# Reading a minibinder's interface with a bacterial toxin

A phenylalanine on one helix of the target, the toxin component of a bacterial toxin-antitoxin system, marked the spot where two helices of an 81-residue minibinder met its surface. Beside it lay strands and loops rich in arginine and lysine. All structures and binding effects described here came from computational prediction, and none was measured.

Target sequence: MRLKILADESVDFRIVTNLMNEGFEVISVLKEYQGIQDREVLELAHRFEALLLTEDKDFGEWVFAHKFRQTSVIFLRYYASEIEHIRRSVIKVLREHNVSLYGKFVVVTVKKIRIREIL

Starting binder: GKSLYGQAKTPKEYQELLKILWDRLMDKFVEKEVKNPDSGEDEEEVDRKFDRALDLYQLLAIAIQNGEDGKKYAEELERIL

Folding the sequences together gives this model.
């Protein structure tokens, strides 16, 4: 089974294109579902059984506060100068953990990758 | 007490509380790390506190959703934050 990634509008499109070029299945909200609300993004992630890739911390609130069905989230937080590091870190976590990332909240910064279970 | 949890009374106020606590949690454990990645802090202790804060946040949210008393979770979480 291959990972599906839903990238919300907050994700720098250079990261999205890099993932596509590396062979990942990426659905871009910016390209395919432009302008939908956060709840609708979560509904798409559920429907596609996709990992939600985002730079918006509020999606973590949605899943940890039980405001929506359990959604797997990869949250990126970085300064623009760090984008090359972050690109590589995202690819690393996807390749190393693959389908084990479902049900997880992942935080990626320049310092480290944190992987947490969502109850 | 003067806790944020003790001031909330309505469903809307509890949702606002969860938003405030989430923002503080992310500021303390993620923004701080981004701003100072080479801080020299004990990473194992920071990770344990982050994990504990996330657990308490989830337990508080569940208690609120179920109409149960979340005071102990909120107080410990606010102490960490």
């Amino acid at each position: 089974m291959r990972l599906k990634i839903l990238a919300d509008e907050s994700v720098d499109f250079r990261i999205v294109t890099n993932l596509m070029n590396e062979g990942f299945e990426v659905i871009s909200v910016l390209k395919e579902y432009q302008g939908i609300q956060d709840r609708e993004v979560l509904e798409l992630a559920h429907r596609f059984e996709a990992l939600l890739l985002t730079e918006d911390k509020d999606f973590g609130e949605w899943v940890f506060a039980h405001k929506f069905r359990q959604t797997s989230v990869i949250f990126l937080r970085y300064y623009a100068s760090e984008i090359e590091h972050i690109r590589r870190s995202v690819i690393k976590v996807l390749r190393e953990h693959n389908v084990s990332l479902y049900g997880k909240f992942v935080v990626v910064t320049v310092k480290k990758i944190r992987i947490r279970e969502i109850l | 007490g003067k806790s944020l949890y003790g001031q909330a009374k309505t469903p809307k106020e509890y949702q606002e509380l969860l938003k405030i606590l989430w923002d503080r949690l992310m500021d303390k454990f993620v923004e701080k790390e981004v701003k100072n990645p080479d801080s020299g802090e004990d990473e194992e202790e920071v990770d344990r506190k982050f994990d504990r804060a996330l657990d308490l946040y989830q337990l508080l949210a569940i208690a609120i959703q179920n109409g149960e008393d979340g005071k102990k979770y909120a107080e410990e979480l606010e102490r960490i934050l």

That phenylalanine, target Phe64, touched Trp22 from binder helix 1 and Leu54, Tyr57 and Gln58 from helix 2. Each variant was built on and compared with the best design so far, called the incumbent.

## Helix 1 at the lysine-rich turn

E33Y/P37Q left predicted binding about unchanged, so the starting design stayed. Binder Glu33 had hydrogen-bonded to target Thr109, leaned on Lys111 and formed a salt bridge with Arg114. The tyrosine instead lay against target Thr109, Lys112 and Arg114, and its broad ring may have made up for the missing polar bonds. In the binder's loop, Pro37 had only grazed target Lys111, and glutamine found no lasting partner.

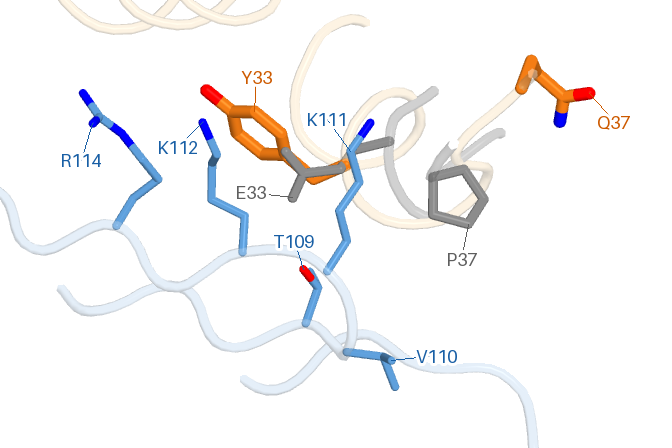
E33Y/P37Q near target Thr109, Lys111, Lys112 and Arg114, with old side chains gray, new ones orange and target residues blue. Each close-up shows one of several predicted models, with close polar atoms joined by dashes; the text counts only contacts that most of the models share.

E33H gave a predicted loss and was dropped. Histidine held none of the glutamate's contacts, and binder Glu43 also lost its salt bridge to target Lys112. Smaller than tyrosine and mostly uncharged, histidine apparently offered neither the packing of the larger ring nor the charge pairing of the acid.

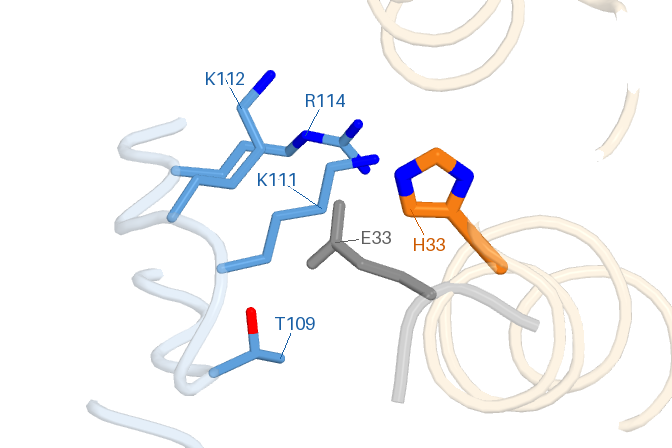
E33H beside target Thr109, Lys111, Lys112 and Arg114.

## Around the target's helix and C-terminus

The M26F/Q58D variant was a poorer predicted binder. On binder helix 1, Met26 had rested against target Lys57 and Phe75, whereas phenylalanine touched Lys57 and Arg77. On helix 2, Asp58 preserved the glutamine's contacts with target Phe64 and Leu119, including a hydrogen bond to the latter's backbone, and added a salt bridge to Arg69. A rigid ring may have fitted less well than flexible methionine, but neither substitution was tested alone.

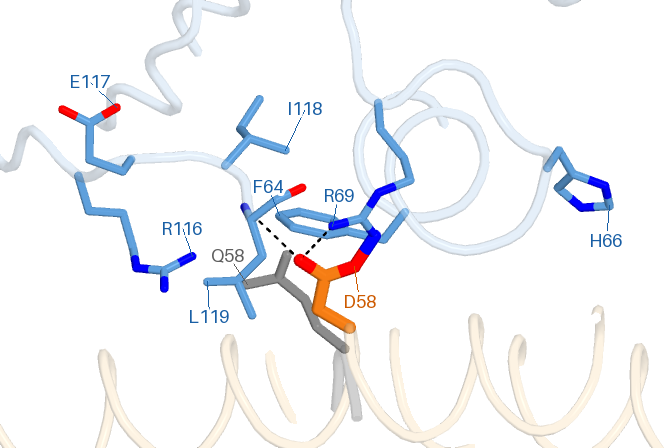
Q58D among target Phe64, His66, Arg69 and Leu119.

L59E made no appreciable difference to the prediction and was not kept. Leu59, on binder helix 2, had no stable target contact, and glutamate merely brushed target Leu119. Binder Asp51 lost its salt bridge to target Arg116 without evident cost.

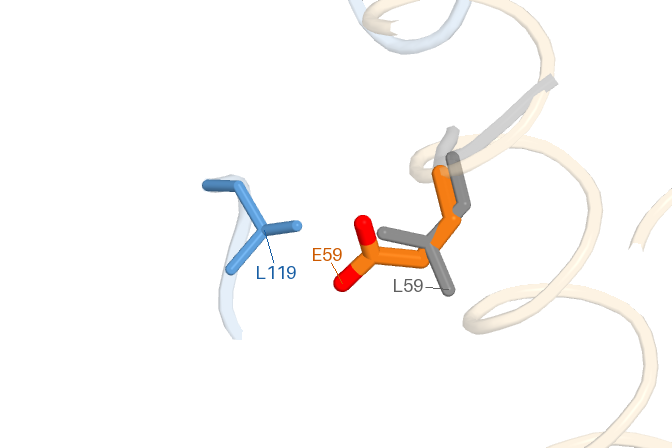
L59E next to target Leu119.

Q65N/K71E came out level with the incumbent, which remained in place. Binder Gln65 had skimmed target His66, while the shorter asparagine hydrogen-bonded to the backbone of target Ala65. Position 71, on binder helix 3, engaged the target with neither charge. The added bond may have been worth little because it replaced bonds to water.

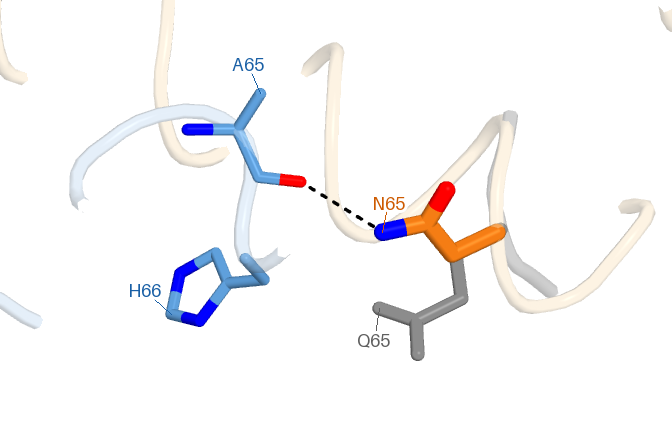
Q65N with target Ala65 and His66.

## Facing the basic strands

E31H/V46L produced a large predicted loss. Glu31, on binder helix 1, had lain along target Arg77 and paired with its charge, but histidine scarcely reached it. On helix 2, leucine gave up Val46's faint contact with target Arg114. Binder Glu33 also lost its hold on target Thr109, Lys111 and Arg114, so the pair seemed to disturb two polar anchors together.

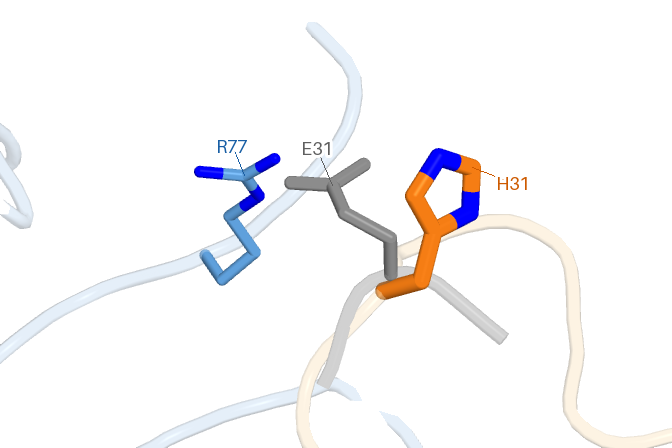
E31H opposite target Arg77.

E43D/V46F was neutral for predicted binding and was not carried forward. Shortening Glu43 on binder helix 2 removed its salt bridges to target Lys111 and Lys112, while Phe46, like valine, only grazed target Arg114. Those bridges to flexible lysines probably contributed little, unless the phenylalanine masked their loss.

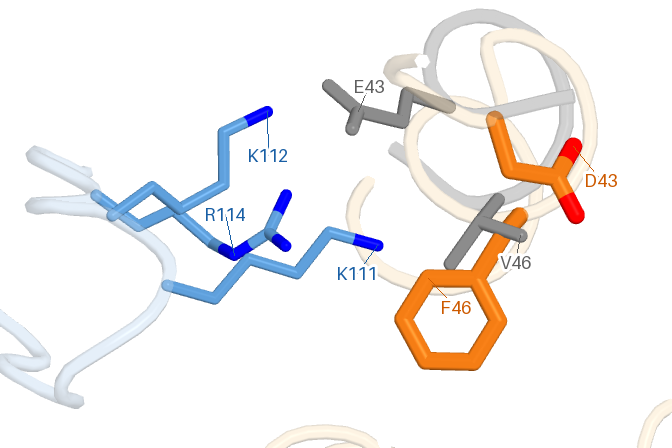
E43D/V46F near target Lys111, Lys112 and Arg114.

With E31D/A61F, the design became a poorer predicted binder. Binder Asp31 retained the salt bridge to target Arg77 but no longer lay against it. Phe61, on binder helix 2, touched target Ala65 just as alanine had, while binder Gln58 lost its bond to the target Leu119 backbone and binder Ile62 left target His66. Crowding by the ring or the acid's shorter reach could each have been responsible.

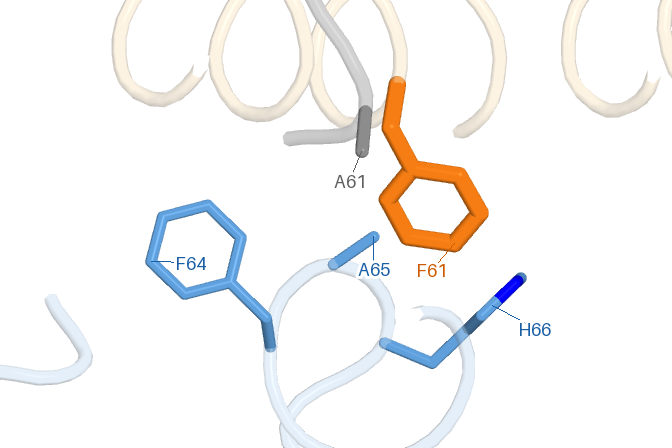
A61F beside target Phe64, Ala65 and His66.

F50Y brought a predicted gain and became the incumbent. Both rings, on binder helix 2, rested against target Arg114, and new packing appeared between binder Glu33 and target Lys112 and between binder Pro37 and target Lys111. Aromatic faces suit arginine's flat, charged group, and tyrosine's hydroxyl may have suited the polar surroundings. No new hydrogen bond from it was seen, however.

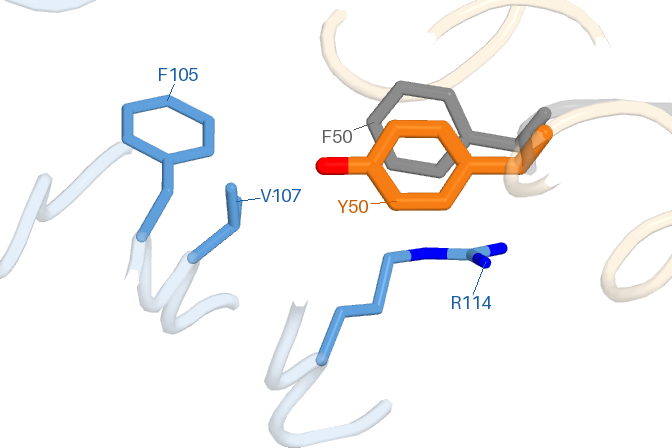
F50Y with target Phe105, Val107 and Arg114.

## The binder's loops

Adding G6E/P37I gave a better predicted binder, and both substitutions were carried forward with Tyr50. Binder position 6 had no persistent target contact before or after. Binder Pro37 had touched target Lys111 and made a backbone hydrogen bond to it, and isoleucine did neither. Binder Glu43 also let go of that lysine. Farther away, binder Leu59, Ile62 and Gln65 gained contacts with target Leu119, Arg69 and Lys67, respectively. Altered loops may have let helix 2 settle differently, but direct contacts did not explain the gain.

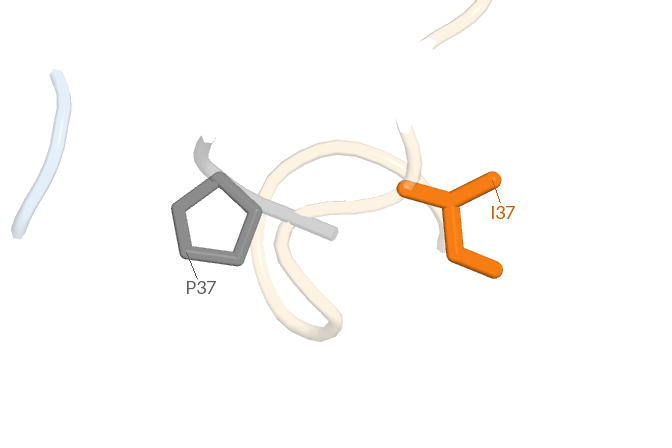
P37I, with the old binder laid onto the new pose and no target residue near enough to draw.

## Target Phe64 and the nearby tail

Q58R/L59W led to a predicted loss. In the incumbent, binder Gln58 touched target Phe64, Ile118 and Leu119 and hydrogen-bonded to the backbones of Glu117 and Leu119. Arginine still bonded to this tail and reached target His66, but it left Phe64 and placed a positive charge near Arg69. Binder Trp59 lost the leucine's contact with target Leu119, and binder Asp51 lost its bridge to target Arg116. Repulsion and reduced packing were both plausible causes.

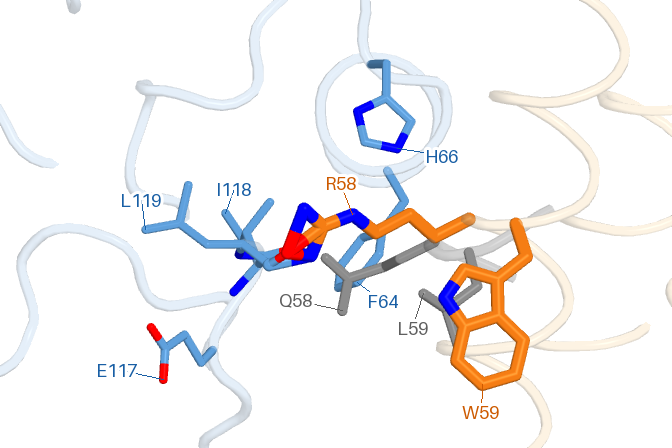
Q58R/L59W among target Phe64, His66, Glu117, Ile118 and Leu119.

The W22Q/Y57K variant was a far poorer predicted binder. Binder Trp22 had nestled among target Gly60, Glu61, Phe64 and Phe105 while hydrogen-bonding to the Lys57 backbone, and binder Tyr57 had also covered Phe64. The variant could not be placed reliably on the target, so its contacts were unknown. Exchanging both rings for flexible polar chains probably dismantled the hydrophobic center of the interface, although their separate shares were unresolved.

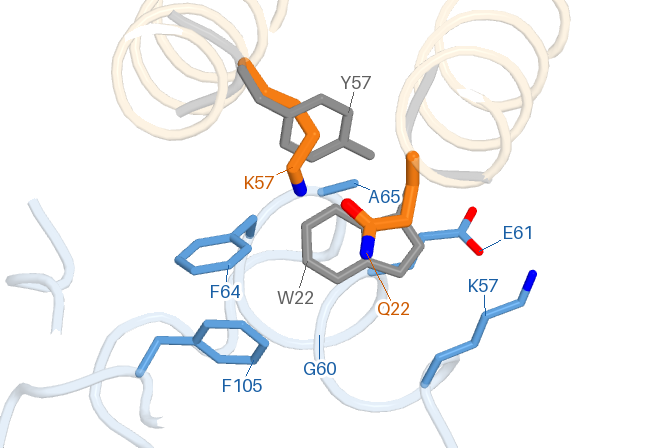
W22Q/Y57K laid onto the earlier design's pose, with target Lys57, Gly60, Glu61, Phe64 and Phe105.

## Across the site, from target Ala65 to Arg77 and Arg114

A large predicted loss followed E31S/L59W. Short, neutral Ser31 on the binder hardly reached target Arg77, so the salt bridge disappeared, and binder Trp59 made only glancing contact with target Leu119. Binder Glu33 also came away from target Thr109. The result echoed the earlier His31 variant and suggested that the acid mattered, though the tryptophan could have contributed.

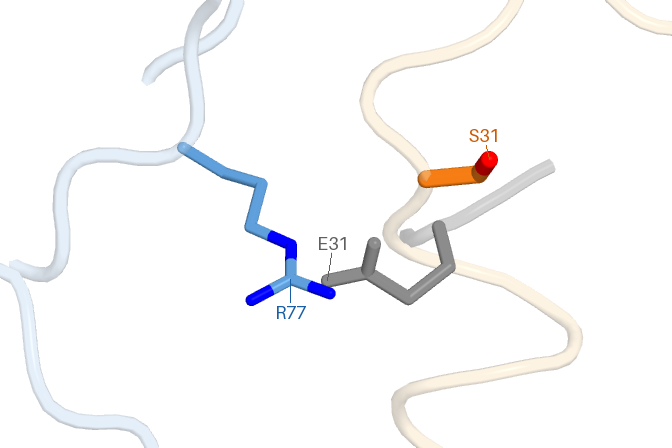
E31S opposite target Arg77.

L18F left the prediction essentially where it was, and the incumbent stood. Leucine and phenylalanine at this position on binder helix 1 both touched target Ala65. A lone methyl group presumably offered little extra surface for a larger side chain to cover.

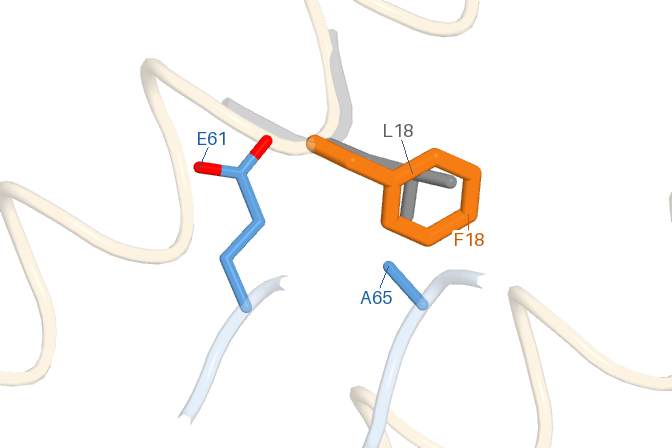
L18F near target Glu61 and Ala65.

I37P/Y50F, which restored two starting residues but retained Glu6, registered a predicted loss. Binder Pro37 now touched target Val110, and binder Phe50 still lay against target Arg114. Binder Glu43 regained its bridge to target Lys111, but at the target's tail, Glu117 lost its backbone bond to binder Gln58 and Leu119 parted from binder Leu59. This agreed with the earlier benefit of tyrosine, without isolating the role of Ile37.

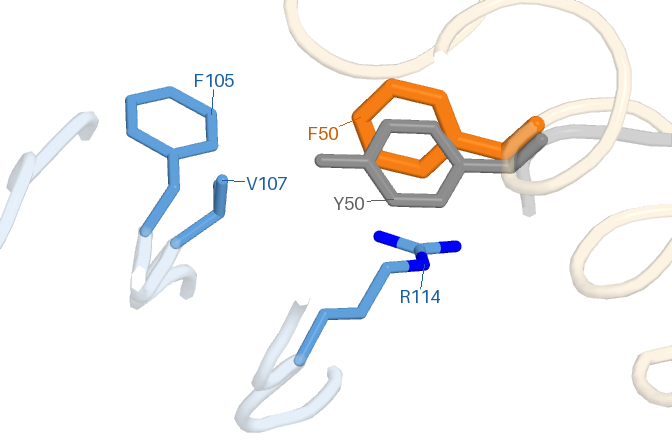
Y50F with target Phe105, Val107 and Arg114.

E31W alone made a poorer predicted binder. Tryptophan spread over target Arg77 and Tyr79 but could not replace the salt bridge, and binder helix 2 lost contacts with target Glu117, Leu119 and Arg69. Charge pairing appeared more useful here than extra surface. The ring's packing might explain why the loss was smaller than with histidine or serine, although those variants each carried a second substitution.

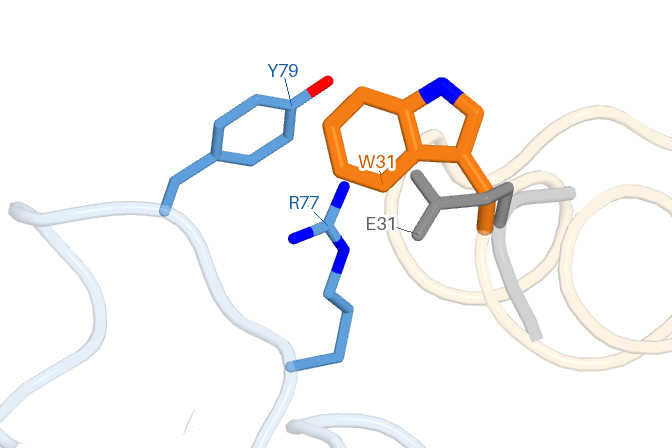
E31W beside target Arg77 and Tyr79.

Y50Q caused a large predicted loss. Glutamine still touched target Arg114, while binder Met26, Glu33 and Gln58 lost contacts with target Phe75, Lys112 and Glu117, respectively. Proximity and polarity were evidently not enough. The predicted order of tyrosine, phenylalanine and then glutamine suggested that the ring did most of the work and the hydroxyl refined it.

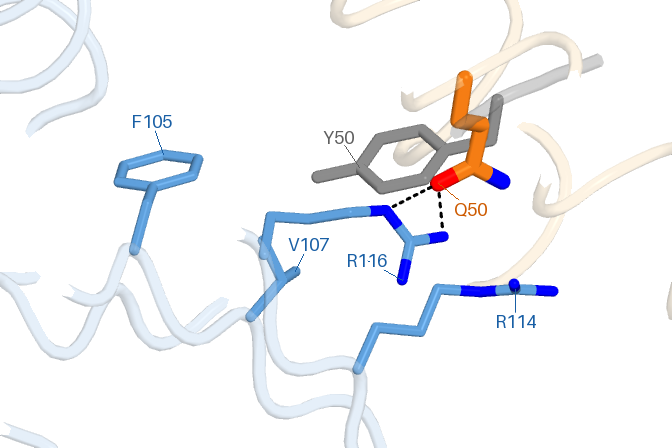
Y50Q among target Phe105, Val107, Arg114 and Arg116.

## The whole interface

The best design overall carried G6E/P37I/F50Y. It was a better predicted binder than the start, with a confidently modelled interface.

Final binder: GKSLYEQAKTPKEYQELLKILWDRLMDKFVEKEVKNIDSGEDEEEVDRKYDRALDLYQLLAIAIQNGEDGKKYAEELERIL

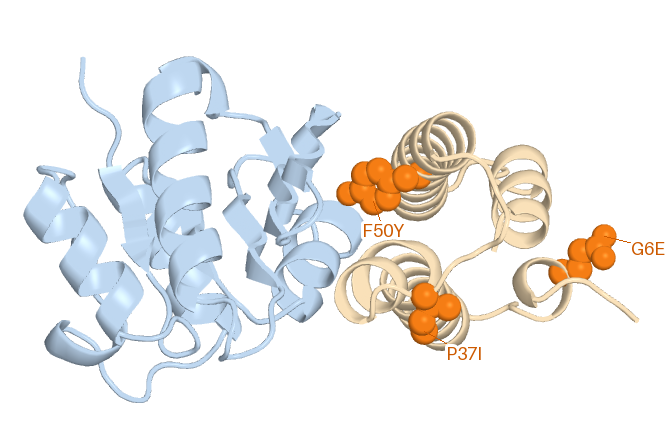
The final complex, with the target pale blue, the binder pale orange and the G6E/P37I/F50Y side chains as orange spheres.

The predictions favored aromatic anchors bordered by acids. Single substitutions gave the clearest support to binder Tyr50 against target Arg114 and binder Glu31 against target Arg77. At binder position 33, glutamate beat histidine, and tyrosine was tolerated alongside P37Q. Binder Trp22 and Tyr57, tested only together, appeared central to covering target Phe64. Flexible Met26 and neutral Gln58 were preferred on the binder, though only on evidence from paired substitutions, as were Glu6 and Ile37 in its loops. Binder Asp47, Asp51 and Asp55 paired with the target's basic strands but were never varied.

The changes to avoid, by these predictions, were stripping the aromatic anchors, replacing binder Glu31 and, less certainly, adding bulk or positive charge around binder positions 58 to 61. Binder positions 18, 43, 65 and 71 looked more forgiving. An extra hydrogen bond or salt bridge did not reliably improve predicted binding, and the favored designs kept their rings against target Phe64 and Arg114 and a glutamate on target Arg77.